The target was a SnoaL-like domain-containing protein from Actinomycetes.

Target sequence: MTETTTRSETPAGHRLGQYVRFWNAPTEQEQLELAAAAFADGVEYRAEIGILSGTQALMDFRNQFVAHLGGAALRLRERPRVHHDRARLRWQILTEDGDGAPFATGTDVLHLDEDGRITSVTAFLDQAPEGFEPAAHH

Starting nanobody, numbered sequentially like the target: QVQLVESGGGLVQPRGSLRLSCAASGFTSNMYFTSWYRQAPGKEREMVSTISNNGRYRNYSDSVKGRFTISRDNAKNTVYLHMNSLKPEDTAVYYCNALLPNGDPWGQGTQVTVSS

In silico complex, binder last:
């Protein structure tokens, strides 16, 4: 480890950076590279909107979401918290229409494997977008 | 599976009006956003307007703000695009698409032609 090592150079910190960059990556090639680096095989993303399994499902959802909003970016609201094999990220989604106000905010809890790769994500909305009501399922 | 069917396109004079419909069937409970897109010959598909499942969030591209209105009737699982003050530049095939966690449903499209 170099003397200039920062939070982003730890194994967990590096993986969390790759996770955020995955959501913000505009091209399929960048998304695939970041997903291969950050996610374990069979990664599962569990959110109020639904359950996504595998990197292709995450890419498809990410791309559809950005398209429906005419552009979007994910930014962290605070420094990630990490302990043992868990990480907590608090994020906001910004859109060009939002004039700097977040479209939504939320919290992801990540499970990490021995290599620091993400095996699962549990995502909650902290501040839902206007007009969003989670579906009631039967 | 969700299926989307567009209707209501046609030939219209400048400054005329049309209403497009996007009827959804199948497992529609997870459709959190529904959007209208359009594609003119030789151009890339572009988002026109988006509506949330309860209708309170509505977004419009700059090119249609003030002229187009999106709405929905959840009893019929249908999203509408009310187009007013139509211009020749609005000529395109109009598609609807829904945000789903596992899927990317598109309709076949409906042609809108505004005569010059």
């Amino acid at each position: 480890m170099t003397e200039t090592t920062t939070r982003s150079e730890t194994p967990a910190g590096h993986r969390l950076g790759q996770y955020v960059r995955f959501w913000n990556a505009p091209t399929e090639q960048e998304q695939l590279e970041l997903a291969a680096a950050a996610f374990a095989d069979g990664v599962e993303y569990r959110a109020e909107i639904g359950i996504l399994s595998g990197t292709q499902a995450l890419m498809d959802f990410r791309n559809q979401f950005v398209a429906h909003l005419g552009g979007a970016a994910l930014r962290l609201r605070e420094r990630p918290r990490v302990h043992h094999d868990r990480a907590r990220l608090r994020w906001q989604i910004l859109t060009e229409d939002g004039d700097g106000a977040p479209f939504a905010t939320g919290t992801d809890v990540l499970h990490l494997d021995e290599d620091g790769r993400i095996t699962s994500v549990t995502a909650f909305l902290d501040q839902a977008p206007e007009g969003f009501e989670p579906a009631a399922h039967h | 599976q969700v299926q989307l069917v567009e209707s209501g396109g046609g030939l219209v004079q400048p400054r005329g009006s049309l209403r497009l419909s996007c009827a959804a069937s199948g497992f529609t409970s997870n459709m959190y956003f529904t959007s209208w897109y359009r594609q003119a010959p030789g151009k890339e598909r572009e988002m026109v307007s988006t509506i949330s499942n309860n209708g309170r969030y509505r977004n419009y591209s700059d090119s249609v703000k003030g002229r187009f209105t999106i709405s929905r009737d959840n009893a019929k699982n249908t999203v509408y695009l009310h187009m007013n003050s139509l211009k020749p530049e609005d000529t395109a095939v109009y598609y609807c698409n829904a945000l789903l966690p596992n899927g990317d449903p598109w309709g076949q499209g409906t042609q809108v032609t505004v005569s010059s």

Every structure and every effect on binding described here was predicted by computation rather than measured.

## Variant 1: p.Tyr57Gln

The CDR2 substitution p.Tyr57Gln sent computed binding far below that of the starting design, which remained the running best. Tyr57 had rested against target Leu69 and Phe103, whereas the glutamine variant could not be placed reliably. A flexible amide was probably a poor replacement for a ring on this hydrophobic patch.

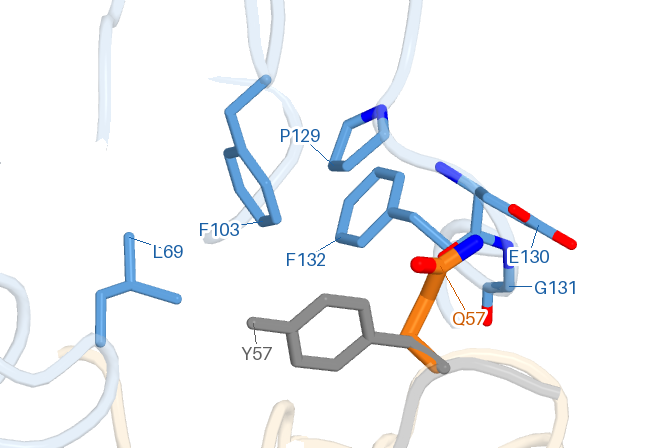
The p.Tyr57Gln variant overlaid on the earlier pose, with the old side chain gray, the new one orange and target residues, including Leu69 and Phe103, blue. Only one of the repeated predictions is pictured each time, with dashes for its possible hydrogen bonds; only those that persist from model to model count as bonds in the text.

## Variant 2: p.Asp104Tyr

With p.Asp104Tyr in CDR3, computed binding stayed level, and aspartate was retained. Asp104 had contacted target Gln64; tyrosine also reached target Asp60 and Phe61, hydrogen bonding to the latter's backbone. However, binder Phe33 lost target Phe103 and binder Leu99 lost target Phe65, which may have cancelled the gain.

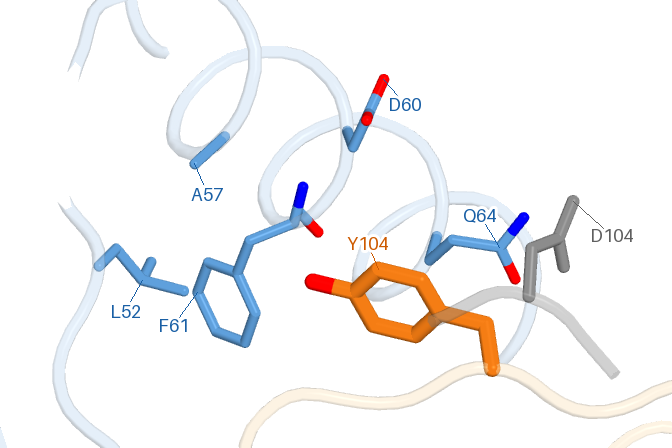
The p.Asp104Tyr substitution beside target Asp60, Phe61 and Gln64.

## Variant 3: p.Asn54Gln

After p.Asn54Gln in CDR2, computed binding went down, and the variant was dropped. Asn54 had lain against target Gly131 and hydrogen bonded to target Glu133. Glutamine's placement was uncertain, but since it preserves the amide, its extra length was a plausible cause.

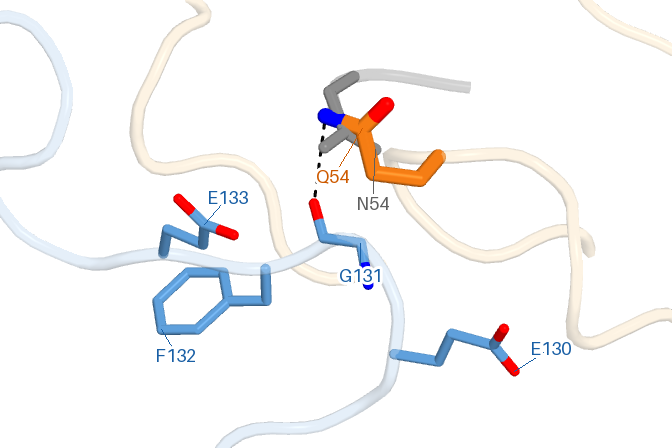
The p.Asn54Gln substitution with target Glu130 through Glu133.

## Variant 4: p.Asn53Glu

The neighbouring p.Asn53Glu brought computed binding down and was discarded. Both side chains only grazed target Gly131 and Glu133. Elsewhere, binder Arg56 gained a salt bridge to target Glu130, while binder Leu99 lost contact with target Gln64. A long acidic side chain may have been awkward near target Glu133, although the contacts gave no clear explanation.

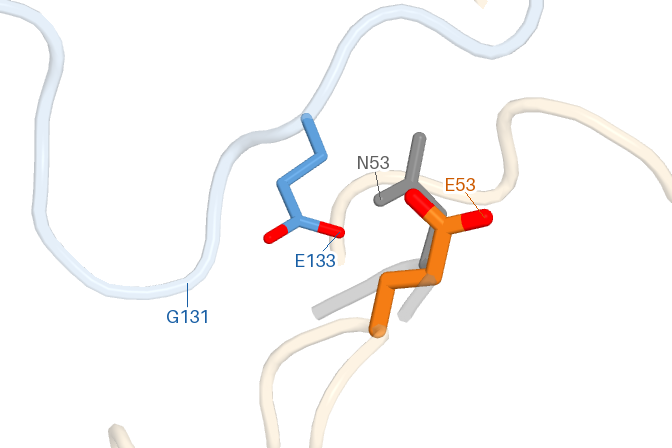
Target Gly131 and Glu133 near p.Asn53Glu.

## Variant 5: p.Ala98Pro

On introducing p.Ala98Pro in CDR3, computed binding went up, and this variant became the running best. Proline, like alanine, hardly met target His68, but its surroundings changed. Binder Ser35 and Tyr37 now packed against that histidine, and Tyr37 also reached target Ala67. The histidine lost its contact with binder Phe33 and its hydrogen bond to binder Asn97, and binder Asp104 left target Gln64. Because proline restricts the backbone, the benefit may have come through loop shape.

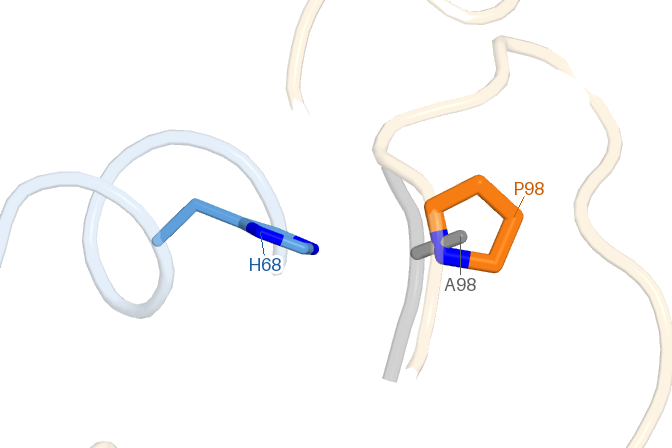
The p.Ala98Pro substitution beside target His68.

## Variant 6: p.Tyr57Thr

Added to the Pro98 design, p.Tyr57Thr drove computed binding sharply down and was rejected. No dependable pose emerged. Threonine offers a hydroxyl, but was probably too short to cover target Leu69 and Phe103 as the tyrosine ring had.

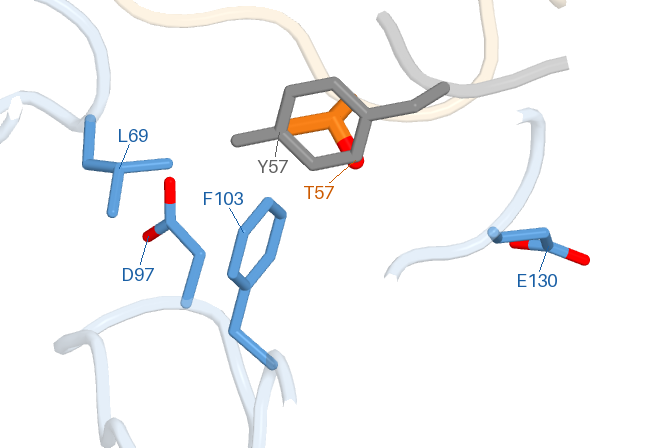
The p.Tyr57Thr substitution with target Leu69, Asp97 and Phe103.

## Variant 7: p.Tyr57His

With p.Tyr57His, computed binding went down steeply, so tyrosine stayed. Histidine kept the contact with target Leu69 but lost target Phe103, and the nanobody shifted. Binder Tyr32 gained target Pro129 and binder Phe33 gained target His68 and Leu69, while the packing by binder Ser35 and Tyr37 that had accompanied Pro98 disappeared. A smaller, more polar ring was apparently insufficient.

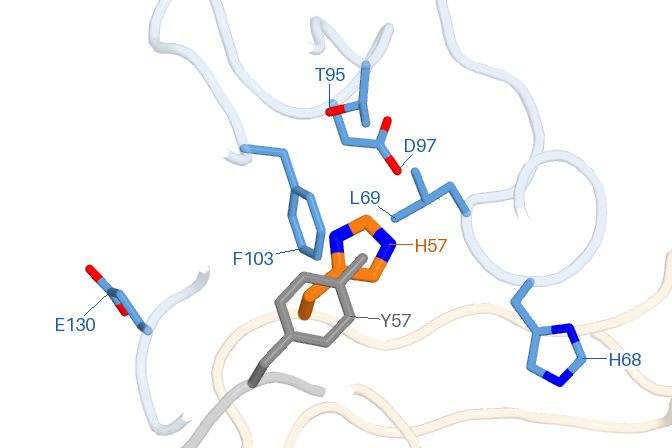
Target His68, Leu69 and Phe103 around p.Tyr57His.

## Variant 8: p.Pro101Gly

The CDR3 substitution p.Pro101Gly took computed binding far down and was not kept. Pro101 had sat against Gly50 and Leu52 on a target strand; the glycine variant had no trustworthy placement. Glycine removes the nonpolar ring and frees the backbone, and either effect could have unsettled the loop.

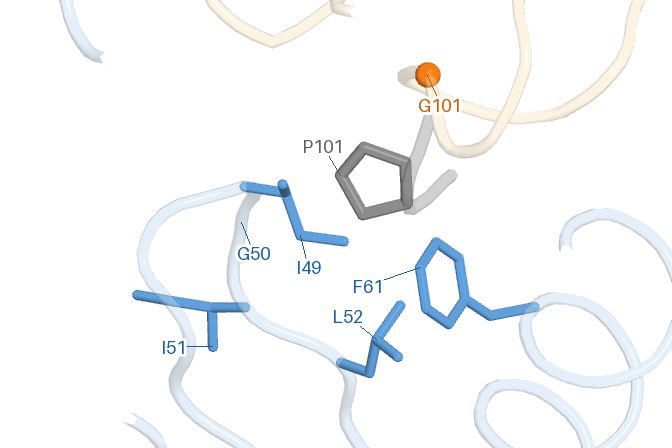
The p.Pro101Gly variant overlaid on the earlier pose, near target Gly50, Ile51 and Leu52.

## Variant 9: p.Tyr32Glu

When CDR1 received p.Tyr32Glu, computed binding went down, leaving the running best unchanged. Tyrosine had contacted target Ile49, Phe132 and Pro134; glutamate kept only Phe132 and added a hydrogen bond to the target backbone at Glu133. Binder Arg56 and Asp104 gained packing, but hydrogen bonds from binder Ser35 to target His68 and binder Asn54 to target Gly131 were lost. This largely nonpolar surface seemed to prefer a broad ring to a charge.

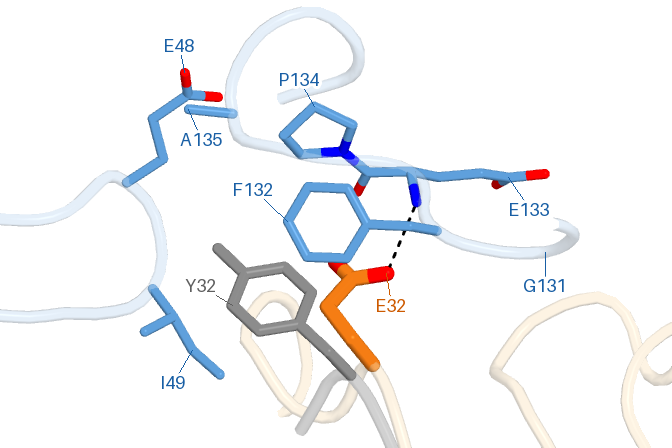
The p.Tyr32Glu substitution among target Ile49, Phe132, Glu133 and Pro134.

## Variant 10: p.Phe33Thr

At the next CDR1 position, p.Phe33Thr pushed computed binding down by a large margin and was set aside. Phe33 had leaned on target Phe103, and with threonine the complex could not be modelled confidently. A small, polar, branched residue probably left this hydrophobic site underfilled.

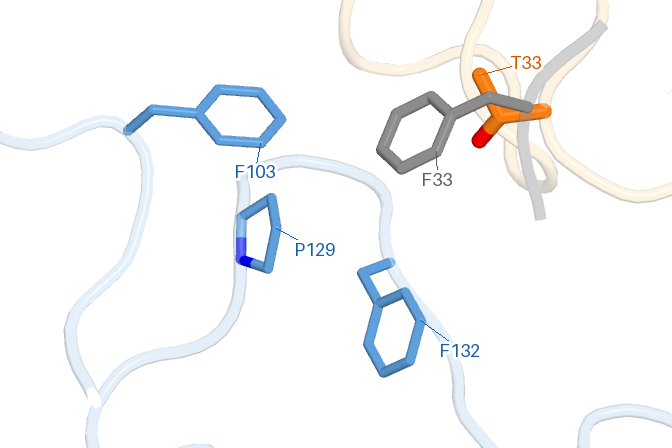
The p.Phe33Thr variant overlaid on the earlier pose, with target Phe103, Pro129 and Phe132.

## Variant 11: p.Asn53Asp

The substitution p.Asn53Asp left computed binding essentially unchanged and was not adopted. Asparagine had skimmed target Gly131, Phe132 and Glu133, and aspartate skimmed only Gly131. Binder Arg56 gained contact with target Glu130, while binder Asn54 lost its hydrogen bond to the target Gly131 backbone. Negative charge alone therefore seemed unlikely to explain the earlier result with glutamate here.

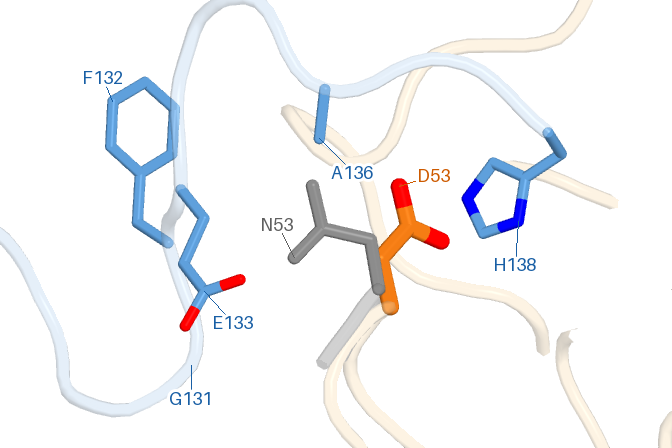
Target Gly131, Phe132 and Glu133 beside p.Asn53Asp.

## Variant 12: p.Thr50Ile

Following p.Thr50Ile in CDR2, computed binding held steady, and threonine remained. Isoleucine preserved packing against target His68 but lacked the hydroxyl to bond with its backbone. Binder Tyr57 and Asn59 lost their interactions with target Leu69, while binder Asp104 regained target Gln64. The threonine hydrogen bond thus appeared dispensable.

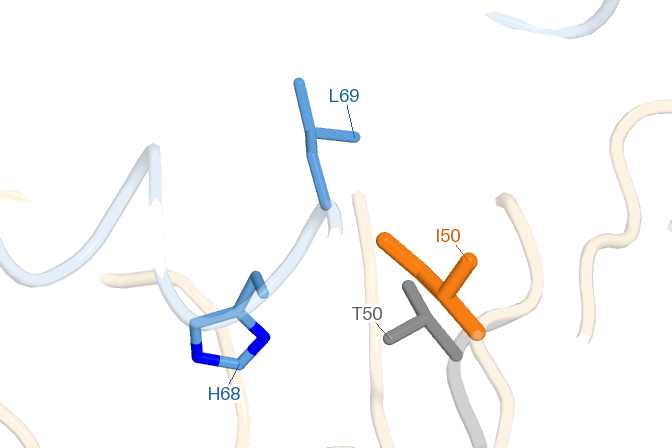
The p.Thr50Ile substitution with target His68 and Leu69.

## Variant 13: p.Phe33Leu

With p.Phe33Leu, computed binding went up, and Leu33 joined Pro98 in the running best. The side chain exchanged target Phe103 for target Leu69 as its partner. Taken with the threonine result, this suggested that the site needed hydrophobic bulk but no aromatic ring, and that leucine's shape fitted more comfortably.

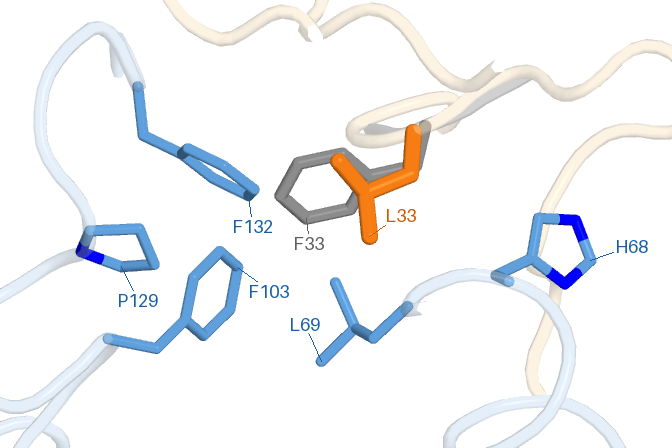
The p.Phe33Leu substitution near target His68, Leu69 and Phe103.

## Variant 14: p.Leu100Gln

In CDR3, p.Leu100Gln made no appreciable difference to computed binding and was not carried forward. Leucine had only brushed target Phe61 and Gln64, while glutamine hydrogen bonded to the latter through its own backbone. The side chain here probably contributed little to the interface.

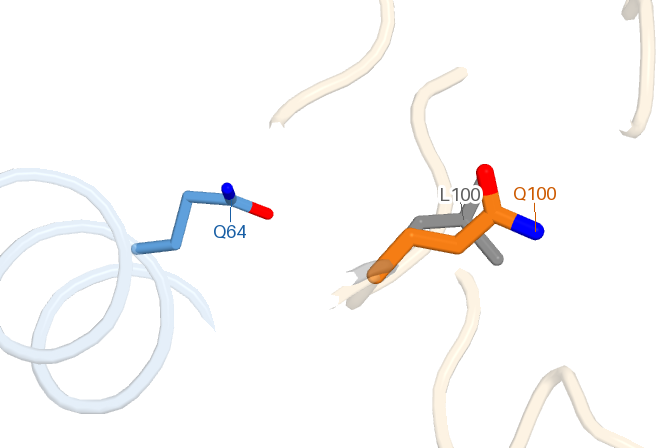
Target Gln64 beside p.Leu100Gln.

## Variant 15: p.Tyr57Glu

After p.Tyr57Glu, computed binding went far down, and the running best stood. Tyrosine had again covered target Leu69 and Phe103, whereas the variant's pose was unresolved. As with the other replacements here, losing the large ring was the likely cause, perhaps compounded by placing a charge against nonpolar residues.

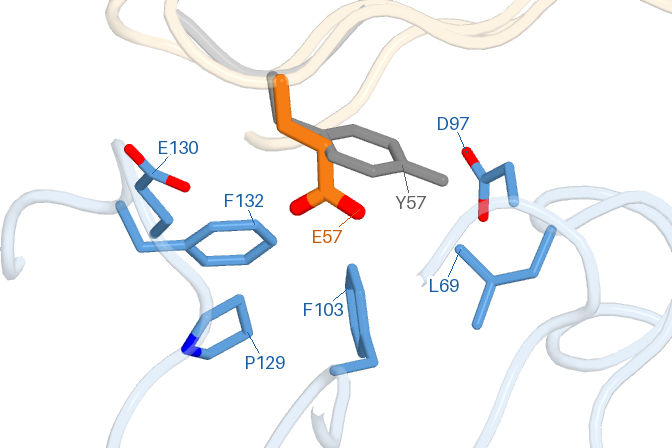
The p.Tyr57Glu variant overlaid on the earlier pose, near target Leu69, Asp97, Phe103 and Glu130.

## Variant 16: p.Leu33Pro

The substitution p.Leu33Pro brought computed binding down severely and was rejected. Leucine had contacted target Leu69, but proline gave no reliable complex. Proline has a shorter reach and no backbone amide hydrogen, so it may have both vacated the site and distorted CDR1.

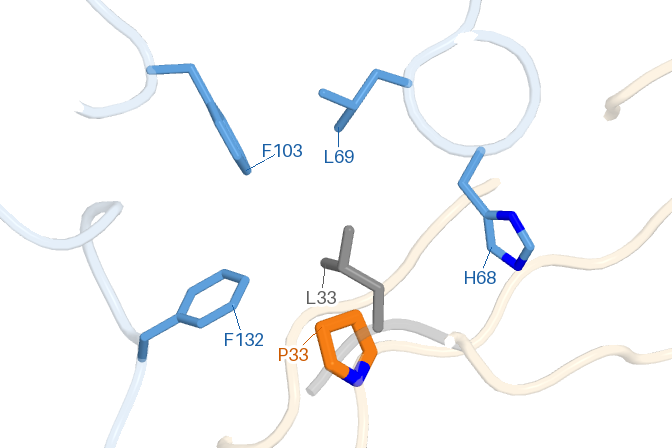
The p.Leu33Pro variant overlaid on the earlier pose, with target His68, Leu69 and Phe103.

## Variant 17: p.Leu33Met

For p.Leu33Met, computed binding was about equal to that of the running best, which kept leucine. Methionine maintained the contact with target Leu69 and extended to target Phe65. It fitted the apparent preference for a sizeable aliphatic residue, though the cost of ordering a flexible chain may have offset its added reach.

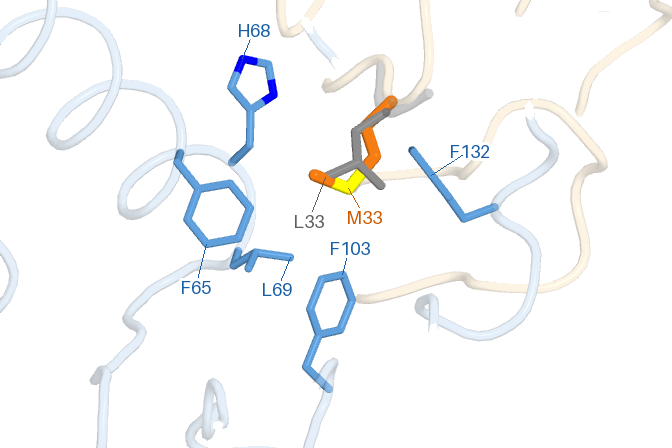
Target Phe65, His68 and Leu69 around p.Leu33Met.

## Variant 18: p.Gly103Ser

With p.Gly103Ser in CDR3, computed binding went up, and serine was kept. Both residues made only marginal contact with target Gln64. Elsewhere, binder Tyr32, Arg56 and Asp104 gained packing against target Gly131, Glu130 and Gln64, respectively, while binder Asn54 and Pro101 lost packing against target Glu133 and Ile49. Serine may have acted indirectly by limiting loop flexibility, since its own contacts did not explain the gain.

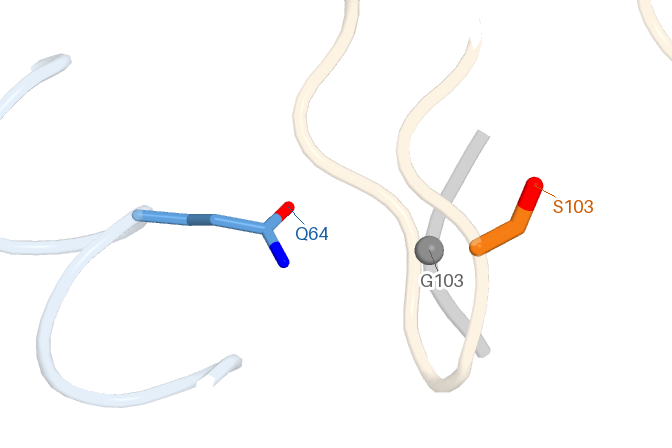
The p.Gly103Ser substitution beside target Gln64.

## The resulting design and the target's preferences

The overall best design combined p.Phe33Leu, p.Ala98Pro and p.Gly103Ser. Its computed binding was far above that of the starting nanobody, and its interface was predicted with confidence.

Final sequence: QVQLVESGGGLVQPRGSLRLSCAASGFTSNMYLTSWYRQAPGKEREMVSTISNNGRYRNYSDSVKGRFTISRDNAKNTVYLHMNSLKPEDTAVYYCNPLLPNSDPWGQGTQVTVSS

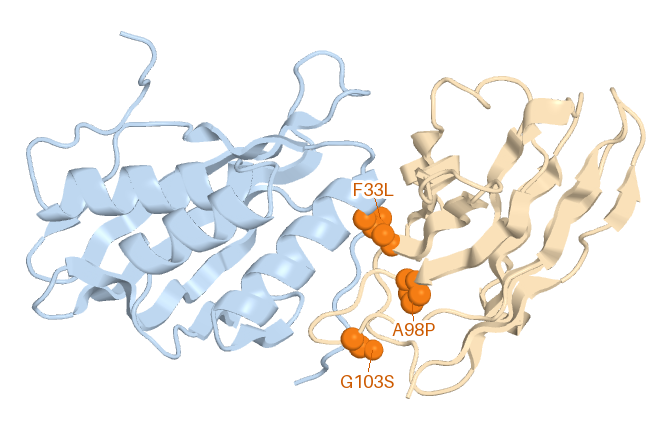
The whole final complex, with the target pale blue, the binder pale orange and the substituted Leu33, Pro98 and Ser103 side chains as orange spheres.

The predictions favored hydrophobic coverage of target Leu69 and Phe103. This called for tyrosine at binder position 57, where glutamine, threonine, histidine and glutamate were all very costly, and for leucine or methionine at position 33, where threonine and proline were best avoided. They also favored keeping the ring of binder Tyr32, which finally lay against target Phe103, Pro129, Gly131 and Phe132, and the short amide of binder Asn54 beside target Gly131. Glutamate was disfavored at binder positions 32 and 53, near the acidic target loop where binder Arg56 formed a salt bridge with Glu130.

In CDR3, the predictions favored residues that restrain the backbone: proline at 98, proline rather than glycine at 101 against target Gly50, and serine rather than glycine at 103. Binder Leu99 covered target Phe61, Gln64, Phe65 and His68, and binder Asn97 and Asn102 hydrogen bonded to target His68 and the Ile51 backbone, although these three were never varied. Binder positions 50, 100 and 104 each tolerated the one substitution tried, without benefit. Overall, computed binding appeared to depend more on well-fitted nonpolar side chains and a restrained CDR3 than on simply adding contacts.